# Side-chain edits to a minibinder against a Flavobacteriales lipoprotein

The site on this target, a lipoprotein from Flavobacteriales, posed a mixed chemical problem. A short helix and a neighbouring strand offered nonpolar side chains, but lysines bordered them, an exposed stretch of backbone needed hydrogen-bond partners, and an adjoining loop of serine, alanine and glycine gave little to grip. A 71-residue minibinder had to accommodate all of these at once.

Target sequence: MRKIVLLGSVLLSSLAFAQQKSPVVGGDKDVHGCRASAGYTYSQIKNDCVKVFAQKIKLKEVSSDKSSTSMTAVIFSKDMKRAEVFIPDQSAKSIILNREGKTKMWKSGSHIKESYVLIPYKKTGYQIKKDDVVIYQ

Starting binder sequence: MIKIKDLHRFGNIYQYKKDGKYFIFVKNPNKDITFKVYDIKKDKIIKTSIDKGYDFKIKDGELEVPKALLQ

Predicted starting complex, target first:
Amino acid sequence: MRKIVLLGSVLLSSLAFAQQKSPVVGGDKDVHGCRASAGYTYSQIKNDCVKVFAQKIKLKEVSSDKSSTSMTAVIFSKDMKRAEVFIPDQSAKSIILNREGKTKMWKSGSHIKESYVLIPYKKTGYQIKKDDVVIYQ
Amino acid sequence: MIKIKDLHRFGNIYQYKKDGKYFIFVKNPNKDITFKVYDIKKDKIIKTSIDKGYDFKIKDGELEVPKALLQ
């Protein structure tokens, strides 16, 4: 039974030294090992790299003066208590929204300067509001 | 060469949907562009290349690409 522990020690040492300390490791991958050149982004809810463009829930920026349409994706936790949004113009990190009680409303926490709210829109869609302004739907 | 209109943008990723595929153009920080084809039904990347041989110009939401890339 203890023979497996020796192999585990070697692997643990490798993982411990893999803790991020160098910009060289981030050349093609982010700190979570997601390769942006392959179209992958870290999902906090999934705790894994995901293809944002391939998510089933995608929302369009409401008001864009740009030629291309900005998009975001929405990922829900299995229990629907959390929602994750990937807003490209804010930070590289996704935003976690927490459900308000038993409602169908997900809000950013007090540690985020901006107020983000996700609510249902039409039959199967959603809206994202930033500081009470609809920015995606 | 053909022009692609109505690109959808996910940060540094530009997406064009045609014939059950996403044609994905990833704009990297070093200005390289990675081209990928994603098959929606198979949920699978079926083609990848890096822009060492493609001059991807994104102007006014339009991208000019060789016609063969959109098959």

Nothing was measured in an assay; all structures and effects on binding were predicted by a model. Each step made one edit to the parent, meaning the best design up to that point. Edits always refer to the binder, and target residues are identified as such.

## Step 1: H8M

Binder H8, in strand 2, rested against target M71. Compared with the parent, H8M produced looser predicted binding and was not kept. The variant could not be placed reliably on the target, so there were no contacts from which to explain the loss.

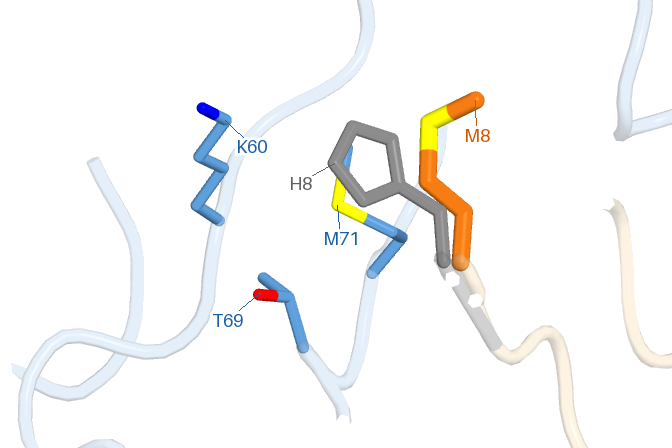
H8M beside target K60, T69 and M71, with the old side chain in gray, the new one in orange and target residues in blue. Throughout, dashed lines are the polar contacts of just the one model drawn; a bond that most other predictions lack is treated as absent in the text.

## Step 2: G11V

Binder G11, in the loop after strand 2, only grazed target P88. The G11V variant was dropped, as it was predicted to bind far worse. No dependable complex emerged. Glycine fits tight spaces and adopts backbone angles that β-branched valine disfavors, and either property may have mattered in this turn.

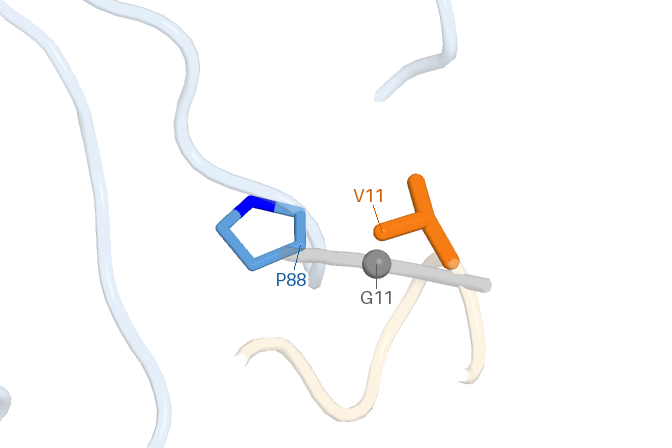
G11V laid onto the parent's pose, near target P88.

## Step 3: F10V

The ring of binder F10, in strand 2, lay among target V52, F53, K58 and M71, bridging the helix and the strands. F10V was expected to weaken binding greatly, and the parent was retained. The variant's placement was uncertain, but valine was probably too short to span this largely nonpolar patch.

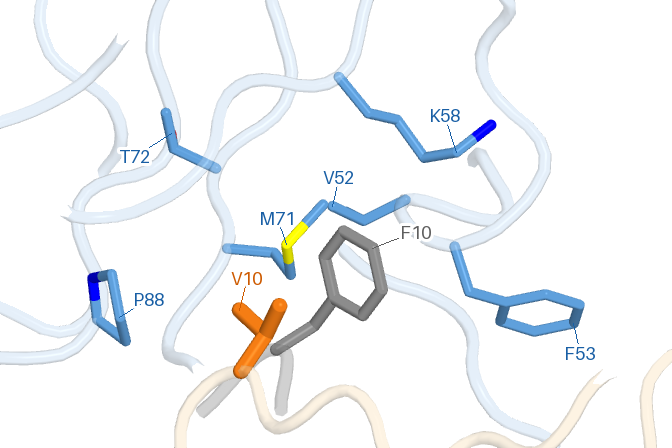
F10V laid onto the parent's pose, with target V52, F53, K58, M71, T72 and P88.

## Step 4: F10Y

F10Y added a hydroxyl to the same ring, which touched target V52, F53, K58 and M71. The variant showed much poorer predicted binding and was discarded. The model settled on no trustworthy pose. A plausible inference was that the site lacked either room for the hydroxyl or a partner to repay the cost of removing it from water.

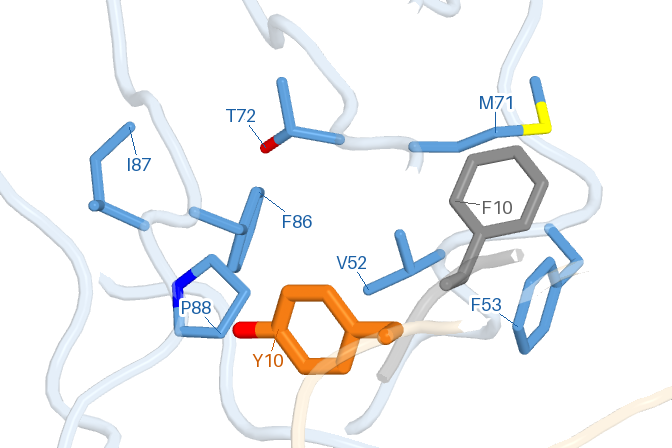
F10Y among target V52, F53, M71, T72, F86, I87 and P88.

## Step 5: D32K

D32K reversed the charge of a strand 5 residue that had no lasting contact with the target. The variant showed better computed binding and became the parent. K32 made no consistent contact at this step either, so the contacts did not explain the gain. Longer-range electrostatics or lysine's greater tolerance of strand geometry may have contributed.

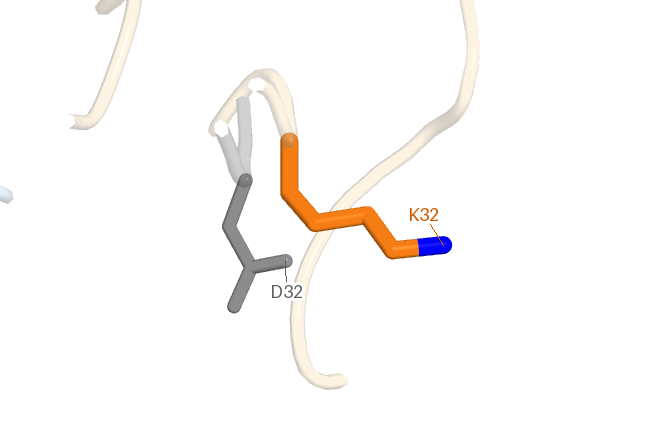
D32K, with no target residue close enough to be drawn.

## Step 6: L7Y

Binder L7, in the loop before strand 2, formed a backbone-to-backbone hydrogen bond with target T69. Relative to the parent, L7Y gave looser predicted binding and was rejected. Y7 lay against target T69 in place of that bond. Binder F10 gained contact with target T72, while binder R9 lost its hydrogen bond to target S68. The larger ring may have disturbed the alignment of the two backbones.

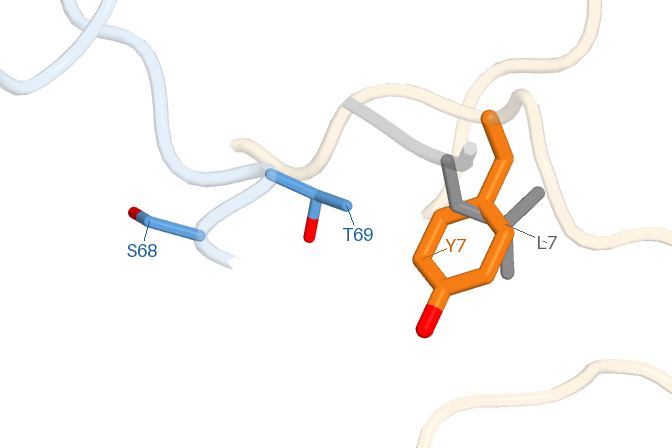
L7Y beside target S68 and T69.

## Step 7: G61N

Binder G61 sat in a loop that brushed target S67 and S68. The G61N variant was dropped, with a prediction of worse binding. N61 touched the same serines just as lightly, leaving the loss unexplained by contacts. The loop may have depended on glycine's small size or conformational freedom.

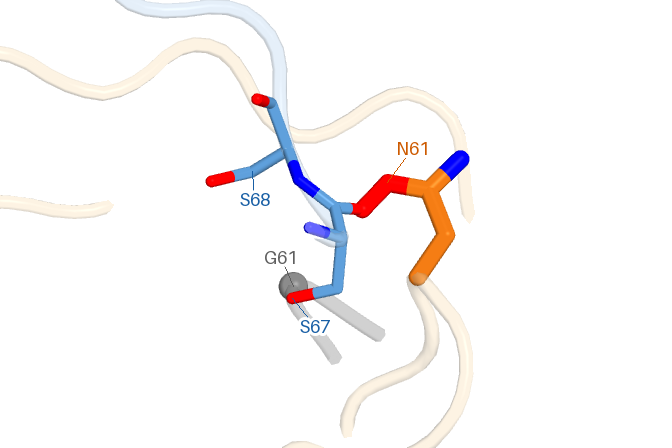
G61N near target S67 and S68.

## Step 8: Q15V

Binder Q15, in strand 3, made only glancing contact with target F53. Q15V was expected to improve binding, and it joined D32K in the parent. V15 settled against the F53 ring, and binder R9 no longer lay close to the like-charged target K66. Valine suits a strand and offers an aromatic ring a nonpolar neighbour, which probably served better than glutamine's flexible, polar side chain.

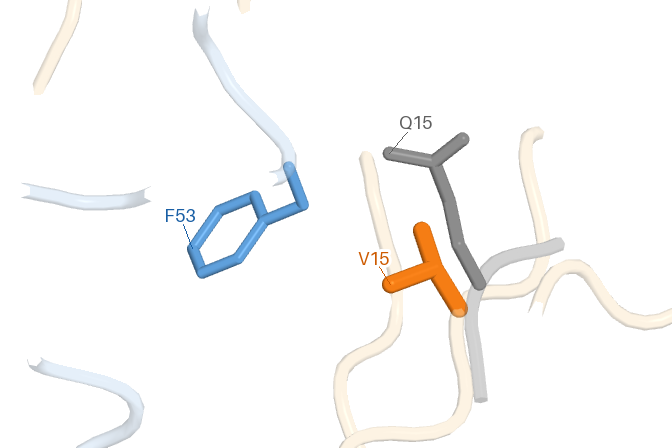
Q15V beside target F53.

## Step 9: E62L

Binder E62, in strand 8, lay at the fringe of the site and skimmed target S67. According to the model, E62L weakened the interface, so the glutamate stayed. L62 had no persistent target contact. The edit apparently exchanged a well-solvated charge for nonpolar surface that found no partner on the target.

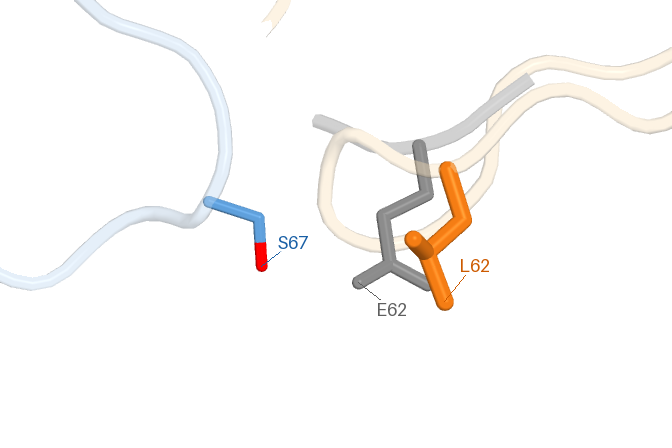
E62L near target S67.

## Step 10: H8S

H8S shortened the strand 2 side chain that leaned on target M71. The variant showed poorer predicted binding and was set aside. S8 scarcely reached target T69 and M71, and the adjacent binder R9 lost its packing against target S68. Serine was probably too small to cover the methionine.

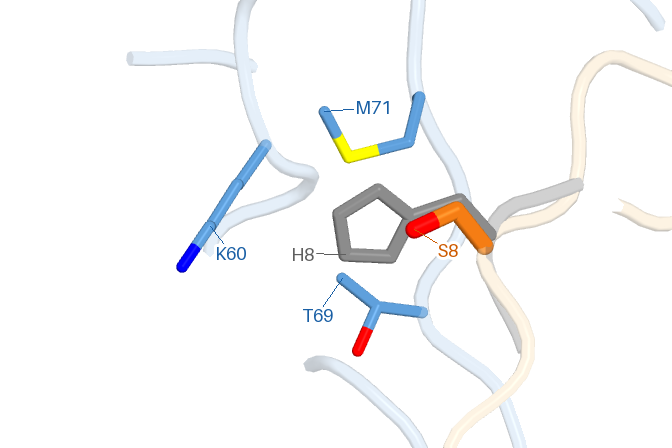
H8S with target K60, T69 and M71.

## Step 11: V26S

Binder V26, in strand 4, sat against S37 in the target's loop of small residues. Compared with the parent, V26S produced far looser predicted binding and was not kept.

S26 still touched target S37, but the surrounding contacts were rearranged. Binder R9, I13 and N28 lost their packing against target S68, G39 and S37, respectively. Binder Y14 met target S68, binder K36 met target S37, and binder D43 formed a salt bridge with target K51, yet these additions did not compensate. Valine's branched, nonpolar bulk may have both supported the binder's sheet and seated it on the loop.

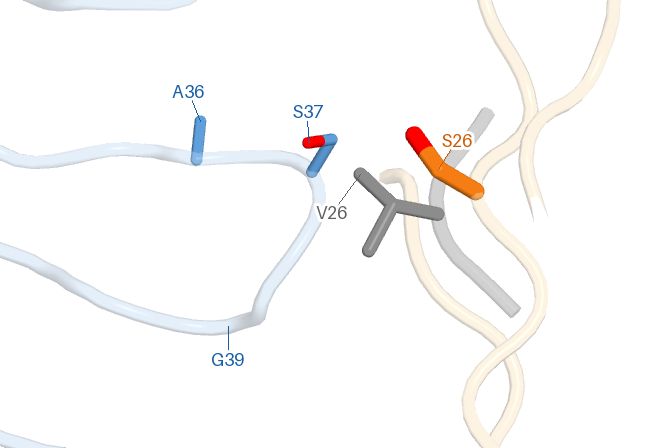
V26S beside target A36, S37 and G39.

## Step 12: G61L

G61L put a bulky nonpolar side chain on the loop glycine that lightly touched target S67 and S68. The variant was dropped, being predicted to bind far worse. L61 found no stable target contact. Binder R9 and N28 lost their packing against target S68 and S37, respectively, and binder T34 lost its hydrogen bond to the backbone of target S37. Together with G61N, this suggested that a side chain here strained the loop, with leucine's effect spreading across the interface.

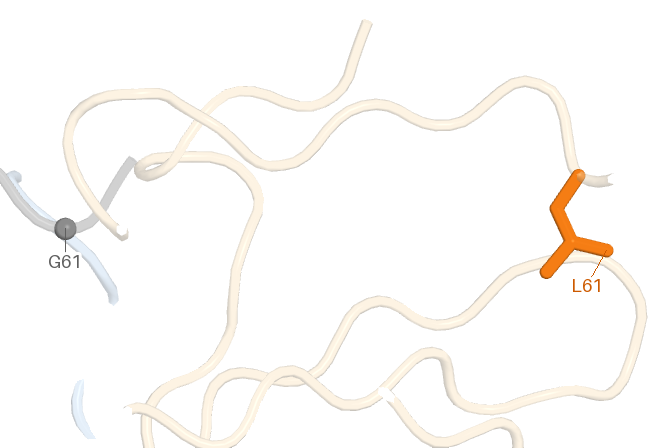
G61L with the parent laid onto the new pose and no target residue close enough to be drawn.

## Step 13: L7S

L7S placed a small polar residue where the binder's backbone bonded to that of target T69. The edit was expected to weaken binding sharply, and leucine was retained. S7 preserved the hydrogen bond, but the binder moved on the target. Binder R9 lost its packing against target S68, and binder D60 lost its backbone hydrogen bond to target S67. Since tyrosine also fared worse, leucine's size and shape probably helped position this segment.

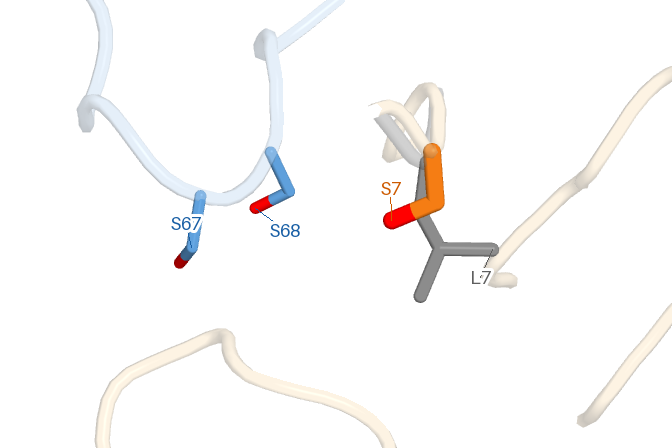
L7S with target S67 and S68.

## Step 14: D43Y

Binder D43, in strand 6, was in marginal contact with target K51. The model indicated that D43Y weakened the interface, and the parent stood. Y43 did not engage the target consistently. Even without a steady salt bridge, aspartate may have provided an attraction to the lysine that neutral tyrosine could not replace.

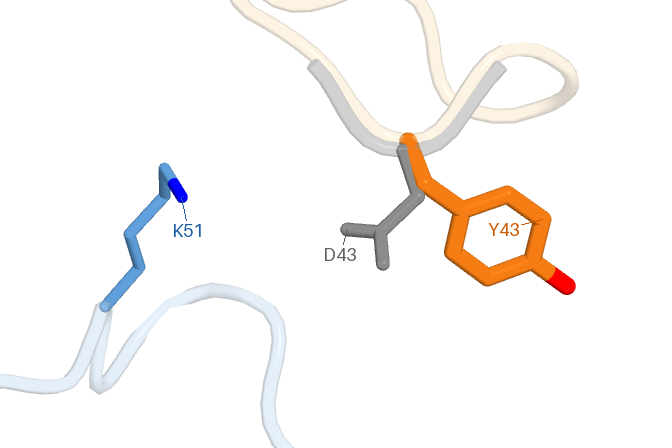
D43Y near target K51.

## Step 15: K36M

Binder K36, in strand 5, lay against target A38. The K36M variant showed better predicted binding, and the edit was carried forward with D32K and Q15V. M36 kept the contact with target A38, binder I50 joined it there, and binder I45 reached target K51. Binder R9 again approached the like-charged target K66, so that proximity did not preclude a gain. Methionine, similar in reach to lysine but uncharged, probably matched the alanine methyl better and may have eased repulsion from the target's basic residues.

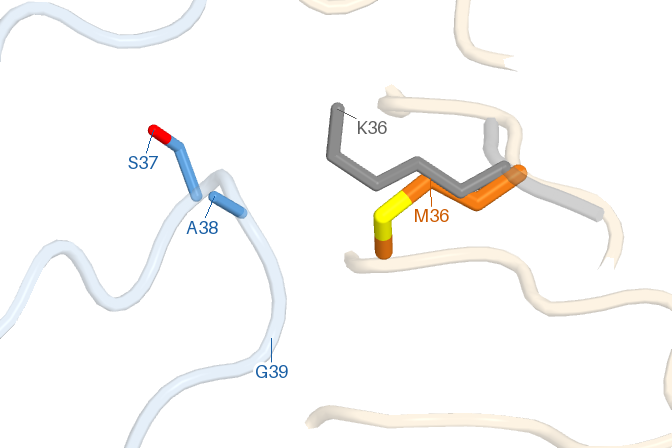
K36M beside target S37, A38 and G39.

## Step 16: F10L

In this parent, binder F10 touched target V52, F53, K58, M71 and T72. By comparison, F10L produced looser modelled binding and was rejected. L10 retained these neighbours except for K58. Binder V15 parted from target F53, and binder R9 lost both its hydrogen bond and its packing with target S68, although binder T34 gained contact with target V25. Leucine seemed to supply the nonpolar character without the reach and flat shape of the ring.

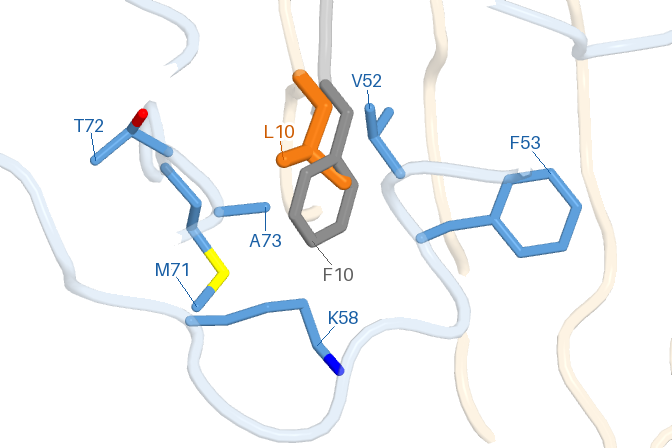
F10L among target V52, F53, K58, M71, T72 and A73.

## Step 17: H8M

H8M was applied again, now to a parent carrying D32K, Q15V and K36M, in which H8 still rested on target M71. The variant brought no clear predicted gain or loss, and histidine stayed. M8 maintained the M71 contact, while binder R9 lost its packing against target S68. Methionine appeared large enough to substitute here, and the contrast with step 1 suggested that its effect depended on the rest of the binder.

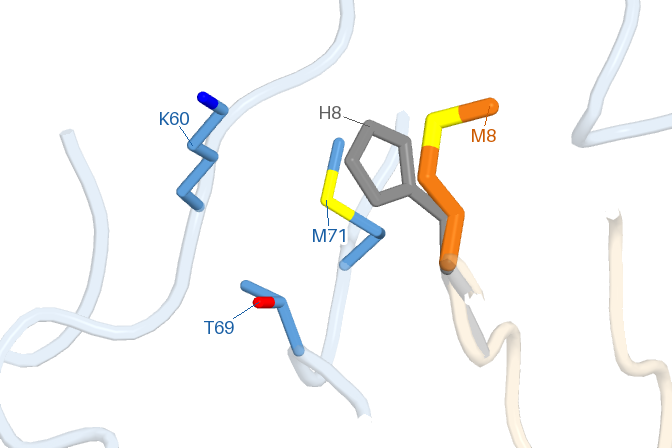
H8M with target K60, T69 and M71.

## Step 18: G11V

G11V was also repeated in this parent, at the loop glycine that had earlier grazed target P88. It was expected to weaken binding severely and was discarded. Once more, no reliable pose was obtained. The same outcome in both backgrounds pointed to a local constraint of space or backbone geometry.

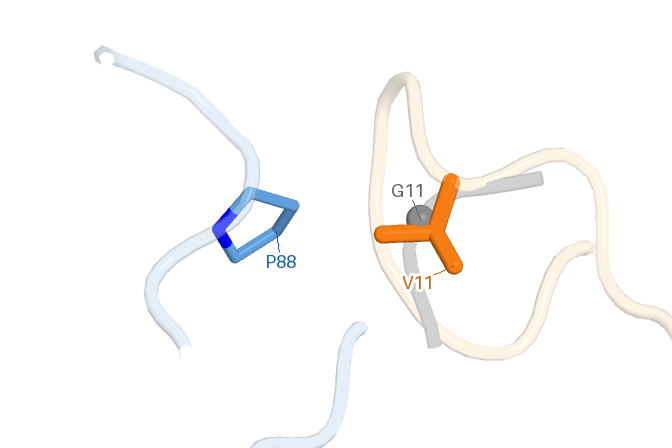
G11V laid onto the parent's pose, beside target P88.

## Step 19: H8F

H8F replaced the imidazole lying on target M71 with a larger, nonpolar ring. In the model, the edit left the strength of the interface about the same, and it was not adopted. F8 touched target K60 and T69 as well as M71, and binder K32 gained contact with target V25. Broader contact thus brought no evident advantage, perhaps because histidine already covered the useful surface.

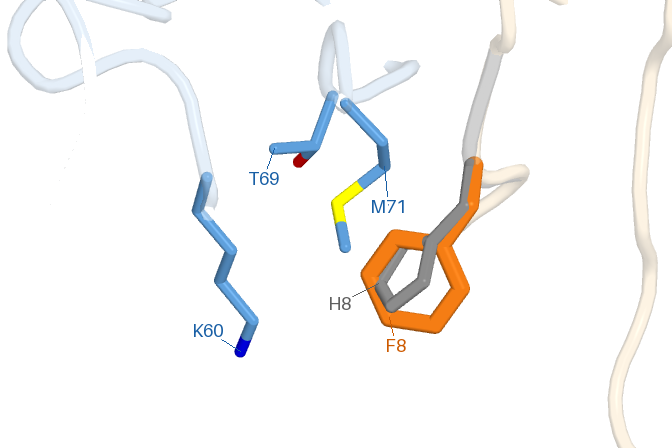
H8F beside target K60, T69 and M71.

## The best design and the preferences of the site

The best design of the series carried Q15V, D32K and K36M. It was predicted to bind far better than the starting binder, and its interface was modelled with confidence.

Final binder sequence: MIKIKDLHRFGNIYVYKKDGKYFIFVKNPNKKITFMVYDIKKDKIIKTSIDKGYDFKIKDGELEVPKALLQ

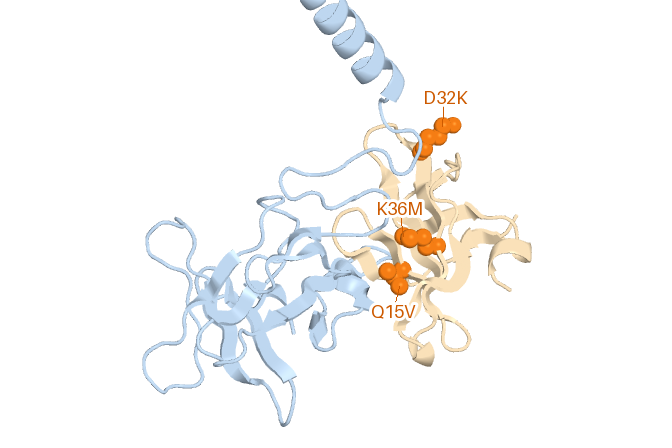
The whole final complex, with the target in pale blue, the binder in pale orange and the side chains that differ from the start as orange spheres.

The predictions favored a nonpolar cluster around target F53, formed by binder F10, I13, V15, Y22, I24 and Y38. Position 10 was best served by phenylalanine, which also reached target V52, K58, M71 and T72; both smaller side chains and an added hydroxyl fared worse. Valine was preferred to glutamine at position 15. The rest of the cluster was not varied.

Along the target's exposed backbone, binder D6, L7 and R9 made main-chain hydrogen bonds with target S67, T69 and M71. Side chains still mattered there, and leucine was favored at position 7. Position 8 appeared to need enough bulk to cover target M71: histidine served, methionine and phenylalanine matched it in the final background, and serine had fallen short.

Against target S37 and A38, the predictions favored nonpolar side chains, namely valine at binder position 26 and methionine at 36. At the rim, lysine was preferred to aspartate at 32, where it touched target V24 in the final complex, though the cause remained uncertain. They argued against replacing binder D43 or E62 with bulky residues that found no partner, against putting serine at 7, 8 or 26, and against adding side chains to the binder's loop glycines, G11 and G61.